# Miniprotein binder variants against ribosomal protein bS6

The target is small ribosomal subunit protein bS6 from Bradymonadales.

Target sequence: MPVERQAEYETIYILRPDSADDERSAARDRLEGVVEGRNGHVLKFDEWGQRDLAYEIRDSTTGTRYDRGVYHYYRYIGPNDTVAEVERNLKLLDVVLKFMTIKVDDDLIPEERLARPEEEEPEILPYKGEEE

Starting binder sequence: MPRDIYEAIELLEDPDADIEHIARVVKALHEKYEGDEEVAEVDANLDIIAGNGTKVRVRLARRLGDELRQ

Here is the predicted structure of the unmutated complex.
């Protein structure tokens, strides 16, 4: 049988700075379940920490305004409907202030993508003023 | 998509760009395009990108620009 092709995505989501560790872990686990439940694969997850926003975000639920957020990074592959489900779940989570997804690649054979070497580009030092 | 949005993306792609200048540009675009639903989504993405370290910021800005040009 032909192997179902997948696409690769990056999703950044930003949580309220007043979110609890349990809420942050639950969000991470929920998204992992979405990706894996659609026969996708998480390639990388990073916690980038609290960062300043260029402008305030108003939480539509509470009216609270936030000038900071806690950044989280997911890199994953999955079938075409995976990103829609990831983003649907992010919209349902009260702790999520913002998110964005960028498509990295498509028409991937999952086994070949997963077998790609653990080559990582060296991390560059943080830009001046971003040491947190 | 307005020209100044593309100019902001080019600013975000610049590894030597000053982060406070980036923040001012992103904030100004947010204020200018408040109420424009299509531009506001891209503006929200610019804010997310601007909050990253240089390597990640440049990568994400380039990918966003590529998506918008399609």
């Amino acid at each position: 049988m032909p192997v179902e092709r997948q696409a690769e995505y990056e999703t950044i989501y930003i949580l309220r700075p007043d979110s609890a560790d349990d809420e942050r872990s639950a969000a991470r686990d929920r998204l992992e379940g979405v990706v894996e439940g659609r026969n996708g694969h998480v390639l990388k997850f990073d916690e980038w920490g609290q960062r300043d926003l260029a402008y305030e975000i108003r939480d539509s639920t509470t009216g609270t305004r936030y000038d900071r957020g806690v950044y989280h990074y997911y890199r994953y592959i999955g079938p075409n409907d995976t990103v829609a489900e990831v983003e649907r779940n992010l919209k349902l989570l009260d702790v999520v202030l913002k998110f964005m997804t960028i498509k990295v690649d498509d028409d991937l054979i999952p086994e070949e993508r997963l077998a790609r070497p653990e080559e990582e580009e060296p991390e560059i030092l943080p830009y001046k003023g971003e040491e947190e | 998509m307005p020209r100044d949005i593309y100019e902001a993306i080019e600013l975000l792609e610049d590894p030597d760009a000053d982060i406070e200048h980036i923040a001012r540009v992103v904030k100004a675009l947010h204020e200018k395009y408040e109420g424009d639903e299509e531009v506001a989504e891209v503006d929200a993405n610019l804010d997310i990108i601007a909050g990253n370290g240089t390597k990640v910021r440049v990568r994400l800005a380039r990918r966003l620009g590529d998506e918008l040009r399609q």

All structures and binding effects here are computed rather than measured, so they may be mistaken.

## Binder helices 2 and 3 and the preceding loop

The first variant changes aspartate 18 to isoleucine, in a binder loop where Asp18 has no lasting contact with the target. This replacement is predicted to make a far worse binder than the parent sequence, meaning the best design so far. The variant cannot be placed reliably on the target. Aspartate often stabilizes turns, so the cost may lie in the binder's own fold.

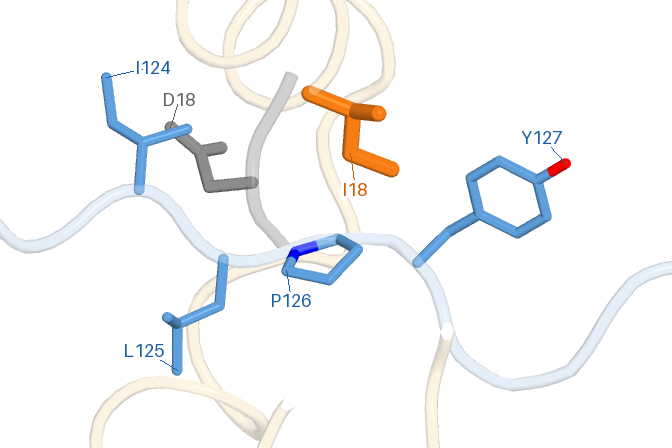
Aspartate 18 to isoleucine, with the old side chain in gray overlaid on the new pose, the new one in orange, and target Ile124, Leu125, Pro126 and Tyr127 in blue. Only one of the repeated predictions is pictured each time, with dashes for its possible hydrogen bonds; some don't hold up in repeat predictions, and the text doesn't count them.

Binder Ile48, in helix 3, nestles among target Ile12, Ile14, Lys98, Phe99 and Met100, and its backbone hydrogen bonds to target Tyr71. After changing isoleucine 48 to tyrosine, the binder is expected to hold the target far more loosely than the parent sequence does. No clear binding mode emerges. This largely nonpolar patch of the target's strands probably cannot accommodate a rigid ring with a polar tip.

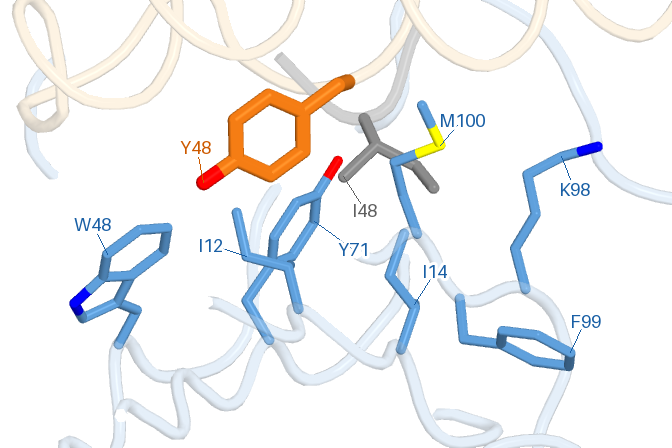
Isoleucine 48 to tyrosine, shown with target Ile12, Ile14, Tyr71, Lys98, Phe99 and Met100.

In helix 2, binder His30 rests against target Tyr55. Relative to the parent sequence, changing histidine 30 to glycine gives a poorer predicted binder. Its position on the target is uncertain. Glycine leaves no side chain to meet the tyrosine and tends to loosen helices, and either effect could contribute.

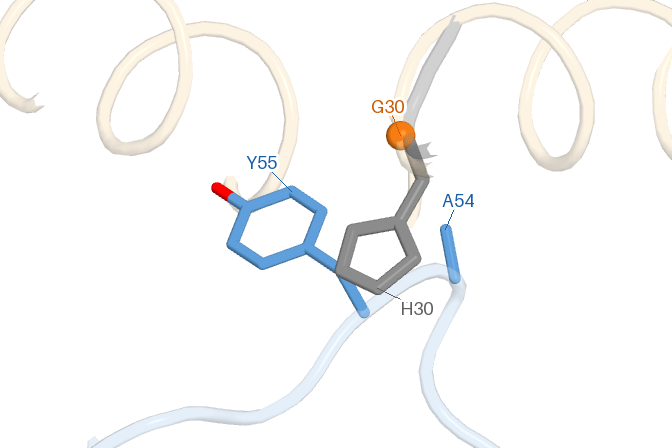
Histidine 30 to glycine, shown with target Ala54 and Tyr55.

Binder Ala44, in helix 3, only grazes target Tyr55 and Lys98. Per the model, changing alanine 44 to tyrosine probably lowers affinity sharply. The variant has no dependable placement. A small residue may be needed here for the helix to lie close to the target.

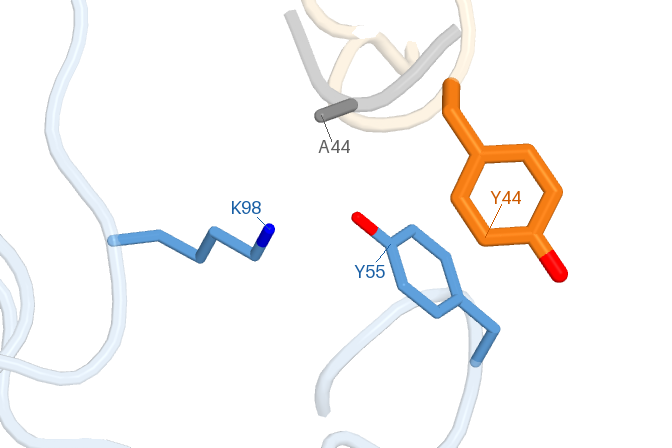
Alanine 44 to tyrosine, shown with target Tyr55 and Lys98.

## Binder helix 4, the loops and position 48

The next replacement is lysine 55 to phenylalanine in binder helix 4, where the lysine lies against target Glu121 and forms a salt bridge with it. The predicted outcome for binding is little change, and the parent sequence stays. Phe55 touches target Glu121 and Pro122. Its added packing may offset the lost salt bridge, or neither interaction may matter much.

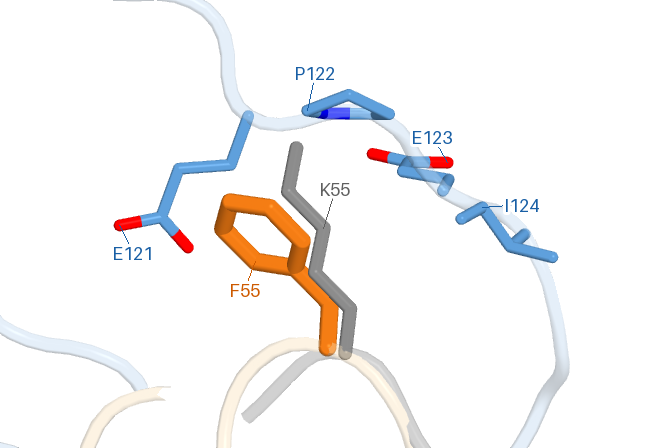
Lysine 55 to phenylalanine, shown with target Glu121, Pro122, Glu123 and Ile124.

Binder Asn52, in the loop between helices 3 and 4, leans on target Trp48. With asparagine 52 changed to histidine, the modelled complex is likely looser than that of the parent sequence. The new contacts cannot be assigned with confidence. The ring may be too bulky for this turn beside the tryptophan.

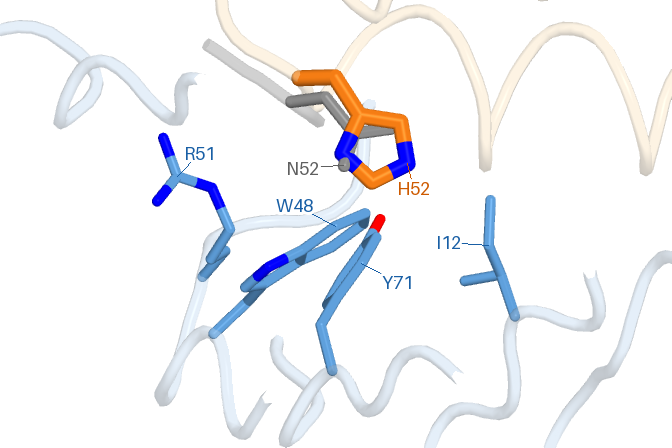
Asparagine 52 to histidine, shown with target Ile12, Trp48, Arg51 and Tyr71.

Another variant changes isoleucine 48 to arginine, at the binder position that covers the patch around target Ile12, Ile14 and Met100. This makes for a far worse binder in the prediction. No convincing complex forms. Burying a charge on nonpolar residues, close to the positive target Lys98, is probably costly.

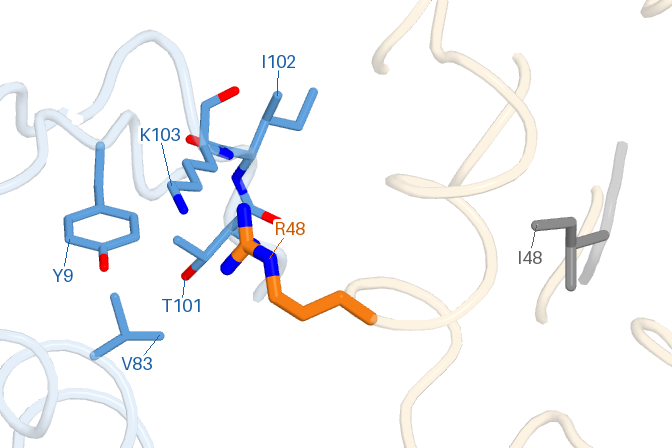
Isoleucine 48 to arginine, overlaid on the new pose with target Tyr9, Val83, Thr101, Ile102 and Lys103.

Binder Leu64, in helix 4, makes only glancing contact with target Ile102. After changing leucine 64 to tyrosine, the binder is predicted to hold on far more loosely than the parent sequence. Its placement is unresolved. Such a faint contact hardly explains the loss, so the larger ring may instead disturb packing between the binder's helices.

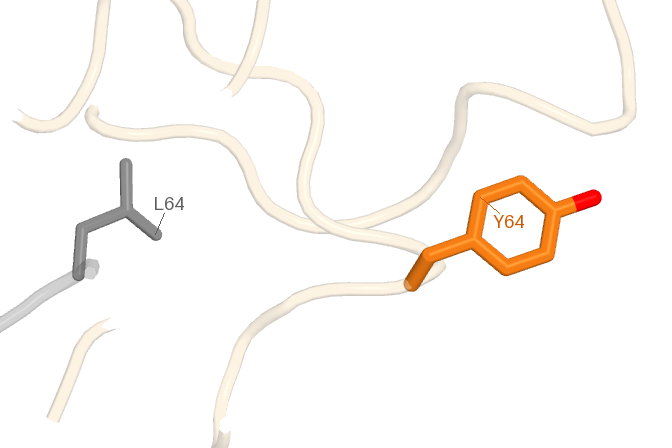
Leucine 64 to tyrosine, with no target residue near enough to draw.

Back in the loop before helix 2, binder Asp18 has no steady partner on the target. Relative to the parent sequence, changing aspartate 18 to methionine yields a much poorer computed binder. The model cannot settle on a bound arrangement. Branched and flexible nonpolar residues fare alike here, which suggests that the loop depends on the aspartate's polarity or shape.

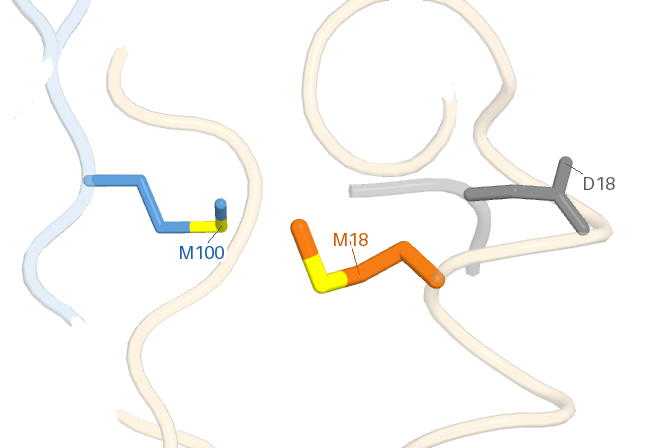
Aspartate 18 to methionine, overlaid on the new pose with target Met100.

Binder Glu67, late in helix 4, hydrogen bonds to the backbone of target Lys103. Per the model, changing glutamate 67 to aspartate probably lowers affinity by a wide margin. The bound position becomes unclear. Aspartate keeps the charge but is one carbon shorter, so it may fall short of the target backbone, and it also suits a helix less well.

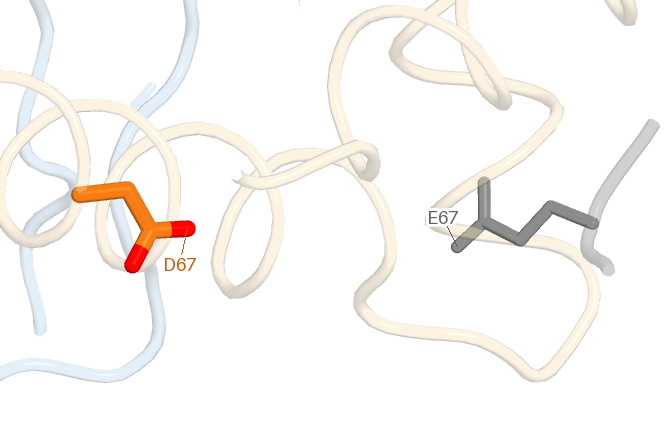
Glutamate 67 to aspartate, with no target residue within drawing distance.

## The start of binder helix 2 and the target's strands

At the start of binder helix 2, the replacement is isoleucine 19 to phenylalanine. The isoleucine just brushes target Lys128. The computed outcome for binding is essentially no change, and the replacement is not carried forward. Phe19 lies against target Asp52, while binder Ala23 gains contact with target Ala54 and binder Lys27 with target Tyr55. The contacts do not explain why this extra packing brings no benefit.

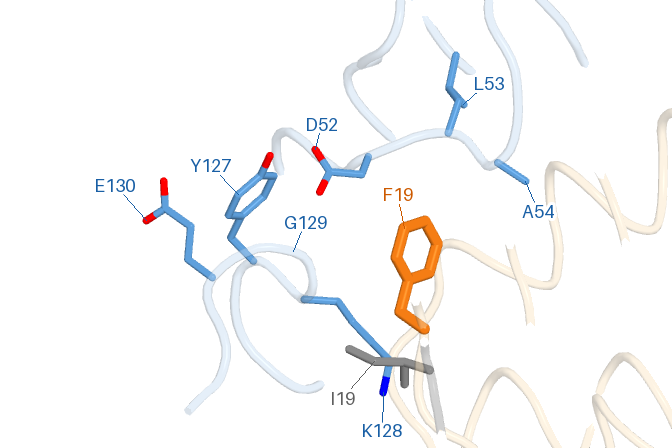
Isoleucine 19 to phenylalanine, shown with target Asp52, Leu53, Ala54, Tyr127 and Lys128.

Binder Ile48, seated among target Ile12, Ile14, Phe99 and Met100, is varied again. With isoleucine 48 changed to tryptophan, the predicted complex is likely far looser than that of the parent sequence. No trustworthy arrangement is found. Tryptophan is hydrophobic yet fares like tyrosine and arginine, so excess size is the simplest explanation for all three.

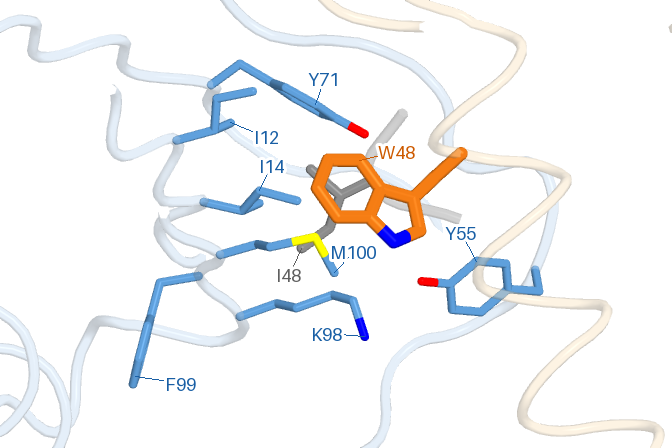
Isoleucine 48 to tryptophan, shown with target Ile12, Ile14, Tyr55, Tyr71, Lys98, Phe99 and Met100.

Binder Ala17 sits in the loop beside Asp18 and makes no consistent target contact. Changing alanine 17 to methionine is expected to make a far worse binder. Where this variant sits is uncertain, and interface contacts offer no explanation. As at position 18, a larger nonpolar side chain may alter the loop and shift the adjoining helices.

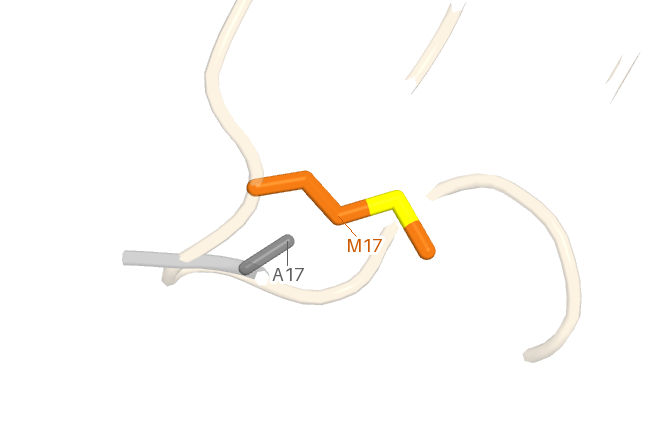
Alanine 17 to methionine, with no target residue close enough to show.

## The target's acidic tail and Trp48

Binder Lys55 pairs with Glu121 in the target's tail. After changing lysine 55 to glutamate, the modelled binder holds on about as tightly as the parent sequence, which is retained. Glu55 loses the salt bridge and touches target Pro122. Since both an aromatic ring and a reversed charge are tolerated, that salt bridge probably contributes little.

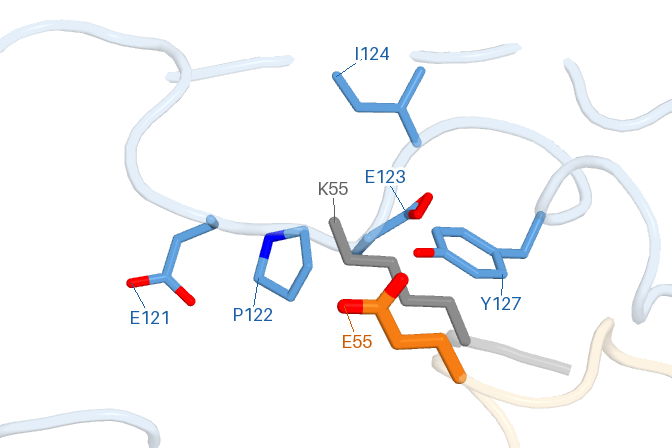
Lysine 55 to glutamate, shown with target Glu121, Pro122, Glu123, Ile124 and Tyr127.

Binder Val56, early in helix 4, lies against target Trp48. Relative to the parent sequence, changing valine 56 to aspartate gives a better predicted binder, and this variant becomes the parent sequence. Asp56 still touches target Trp48, while binder Asp43 loses its hydrogen bond to target Tyr55. These contacts do not account for the gain. Aspartate may stabilize the start of the helix, where negative charge is favorable, or pair with binder Arg59 one turn along.

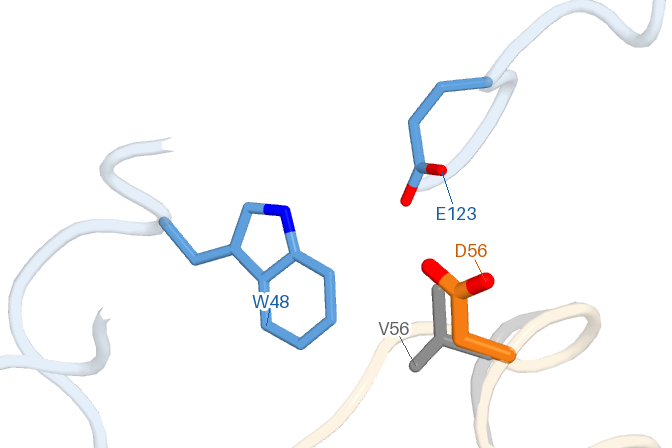
Valine 56 to aspartate, shown with target Trp48 and Glu123.

With Asp56 in place, the next variant changes asparagine 52 to serine, at the binder loop position that also meets target Trp48. Per the model, this probably boosts affinity greatly, and the replacement is carried forward. Ser52 keeps the tryptophan contact, and binder Ala23 now reaches target Ala54. Taken with the decline for histidine, this suggests that a smaller residue lets the turn, and perhaps the whole binder, seat more closely.

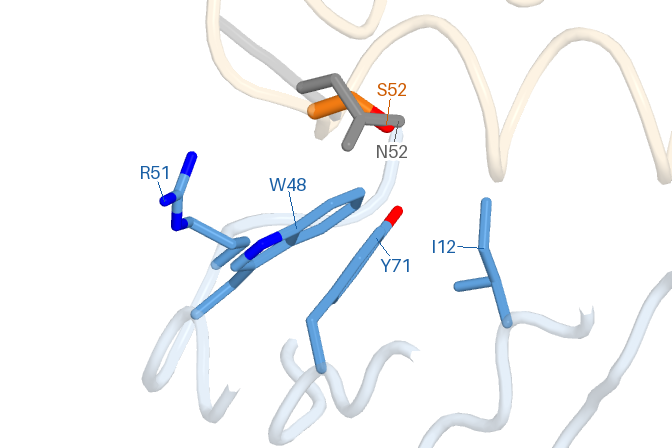
Asparagine 52 to serine, shown with target Ile12, Trp48, Arg51 and Tyr71.

## The target loop at Ala54 and Tyr55

The parent sequence, now carrying Ser52 and Asp56, receives a change of aspartate 43 to arginine in helix 3. At this stage binder Asp43 only skims target Tyr55. The predicted outcome for binding is a steep decline, and the aspartate stays. Arg43 also makes little contact with the tyrosine, but binder Ala23 and Asp47 both lose their packing on target Ala54, and Asp47 loses its hydrogen bond to that residue's backbone. The long, positive side chain may push the binder away from this loop.

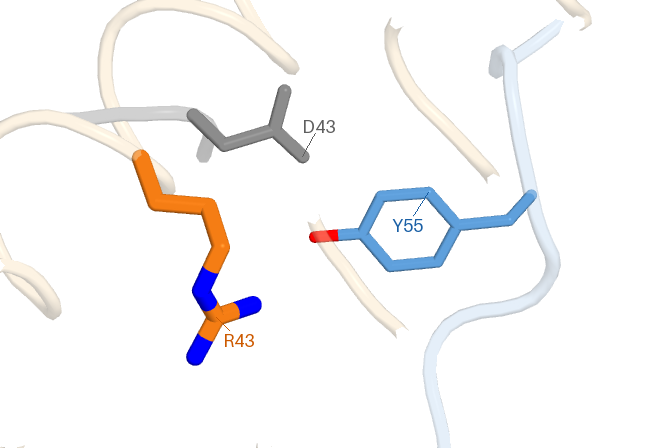
Aspartate 43 to arginine, shown with target Tyr55.

Binder Asp47, in helix 3, hydrogen bonds to the backbone of target Ala54, rests on target Ala54 and Tyr55, and forms a salt bridge with target Lys98. With aspartate 47 changed to asparagine, the modelled complex is likely tighter than that of the parent sequence, and the replacement is kept. Asn47 gives up the salt bridge but hydrogen bonds to the backbones of both Ala54 and Tyr55, still resting on the tyrosine. Binder Asp43 also gains hydrogen bonds to target Tyr55 through its backbone and side chain. An amide can both donate and accept hydrogen bonds, which probably suits this stretch of backbone better than a carboxylate does.

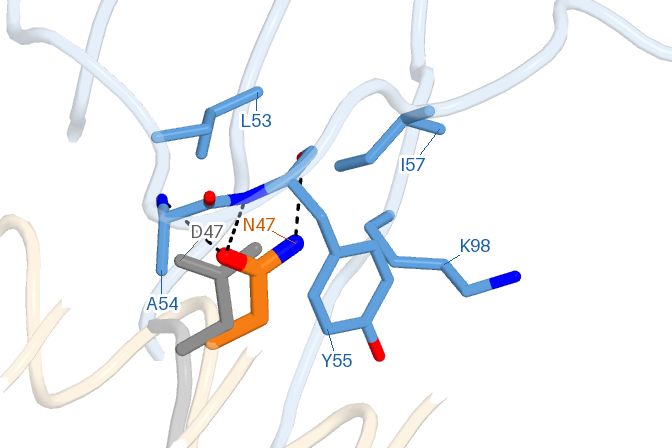
Aspartate 47 to asparagine, shown with target Leu53, Ala54, Tyr55, Ile57 and Lys98.

## The whole interface

The best design overall combines valine 56 to aspartate, asparagine 52 to serine and aspartate 47 to asparagine. It is predicted to bind far better than the starting sequence, and its interface is modelled with confidence.

Final binder sequence: MPRDIYEAIELLEDPDADIEHIARVVKALHEKYEGDEEVAEVDANLNIIAGSGTKDRVRLARRLGDELRQ

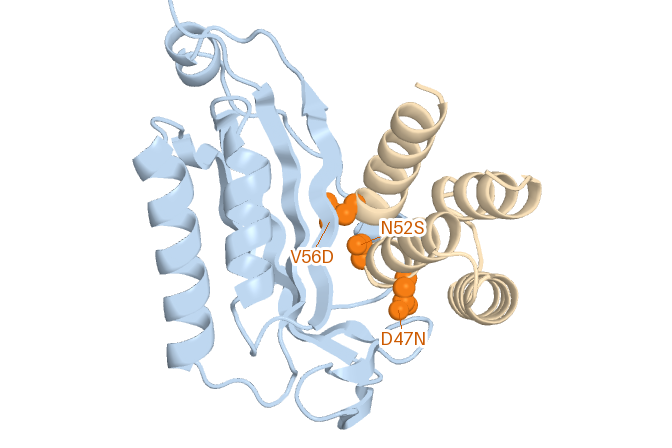
The whole final complex, with the target in pale blue, the binder in pale orange and the side chains that differ from the start as orange spheres.

The predictions favor a binder that covers the target's nonpolar strands with medium-sized aliphatic side chains. Binder Ile48 is central, fitting among target Ile12, Ile14, Tyr71, Lys98, Phe99 and Met100, while binder Ile49 meets target Met100 and binder Leu60 meets target Ile12. Nearby, binder Arg59 and Arg63 form salt bridges with target Glu10, although no variant tests them.

At the target's Ala54 and Tyr55 loop, the predictions favor a neutral amide at binder position 47, aspartate over arginine at 43, and histidine over glycine at 30, with binder Ala23, Val26 and Lys27 adding packing. Near target Trp48, they favor a small serine at binder position 52 and aspartate over valine at 56. Binder positions 19 and 55 tolerate the replacements tried.

The changes to avoid in the binder, according to the predictions, are large aromatic or long charged residues at 48, added bulk at 44, 52 or 64, and a shorter acid at 67. Larger nonpolar residues at loop positions 17 and 18 are also disfavored, even though neither position makes steady contact with the target.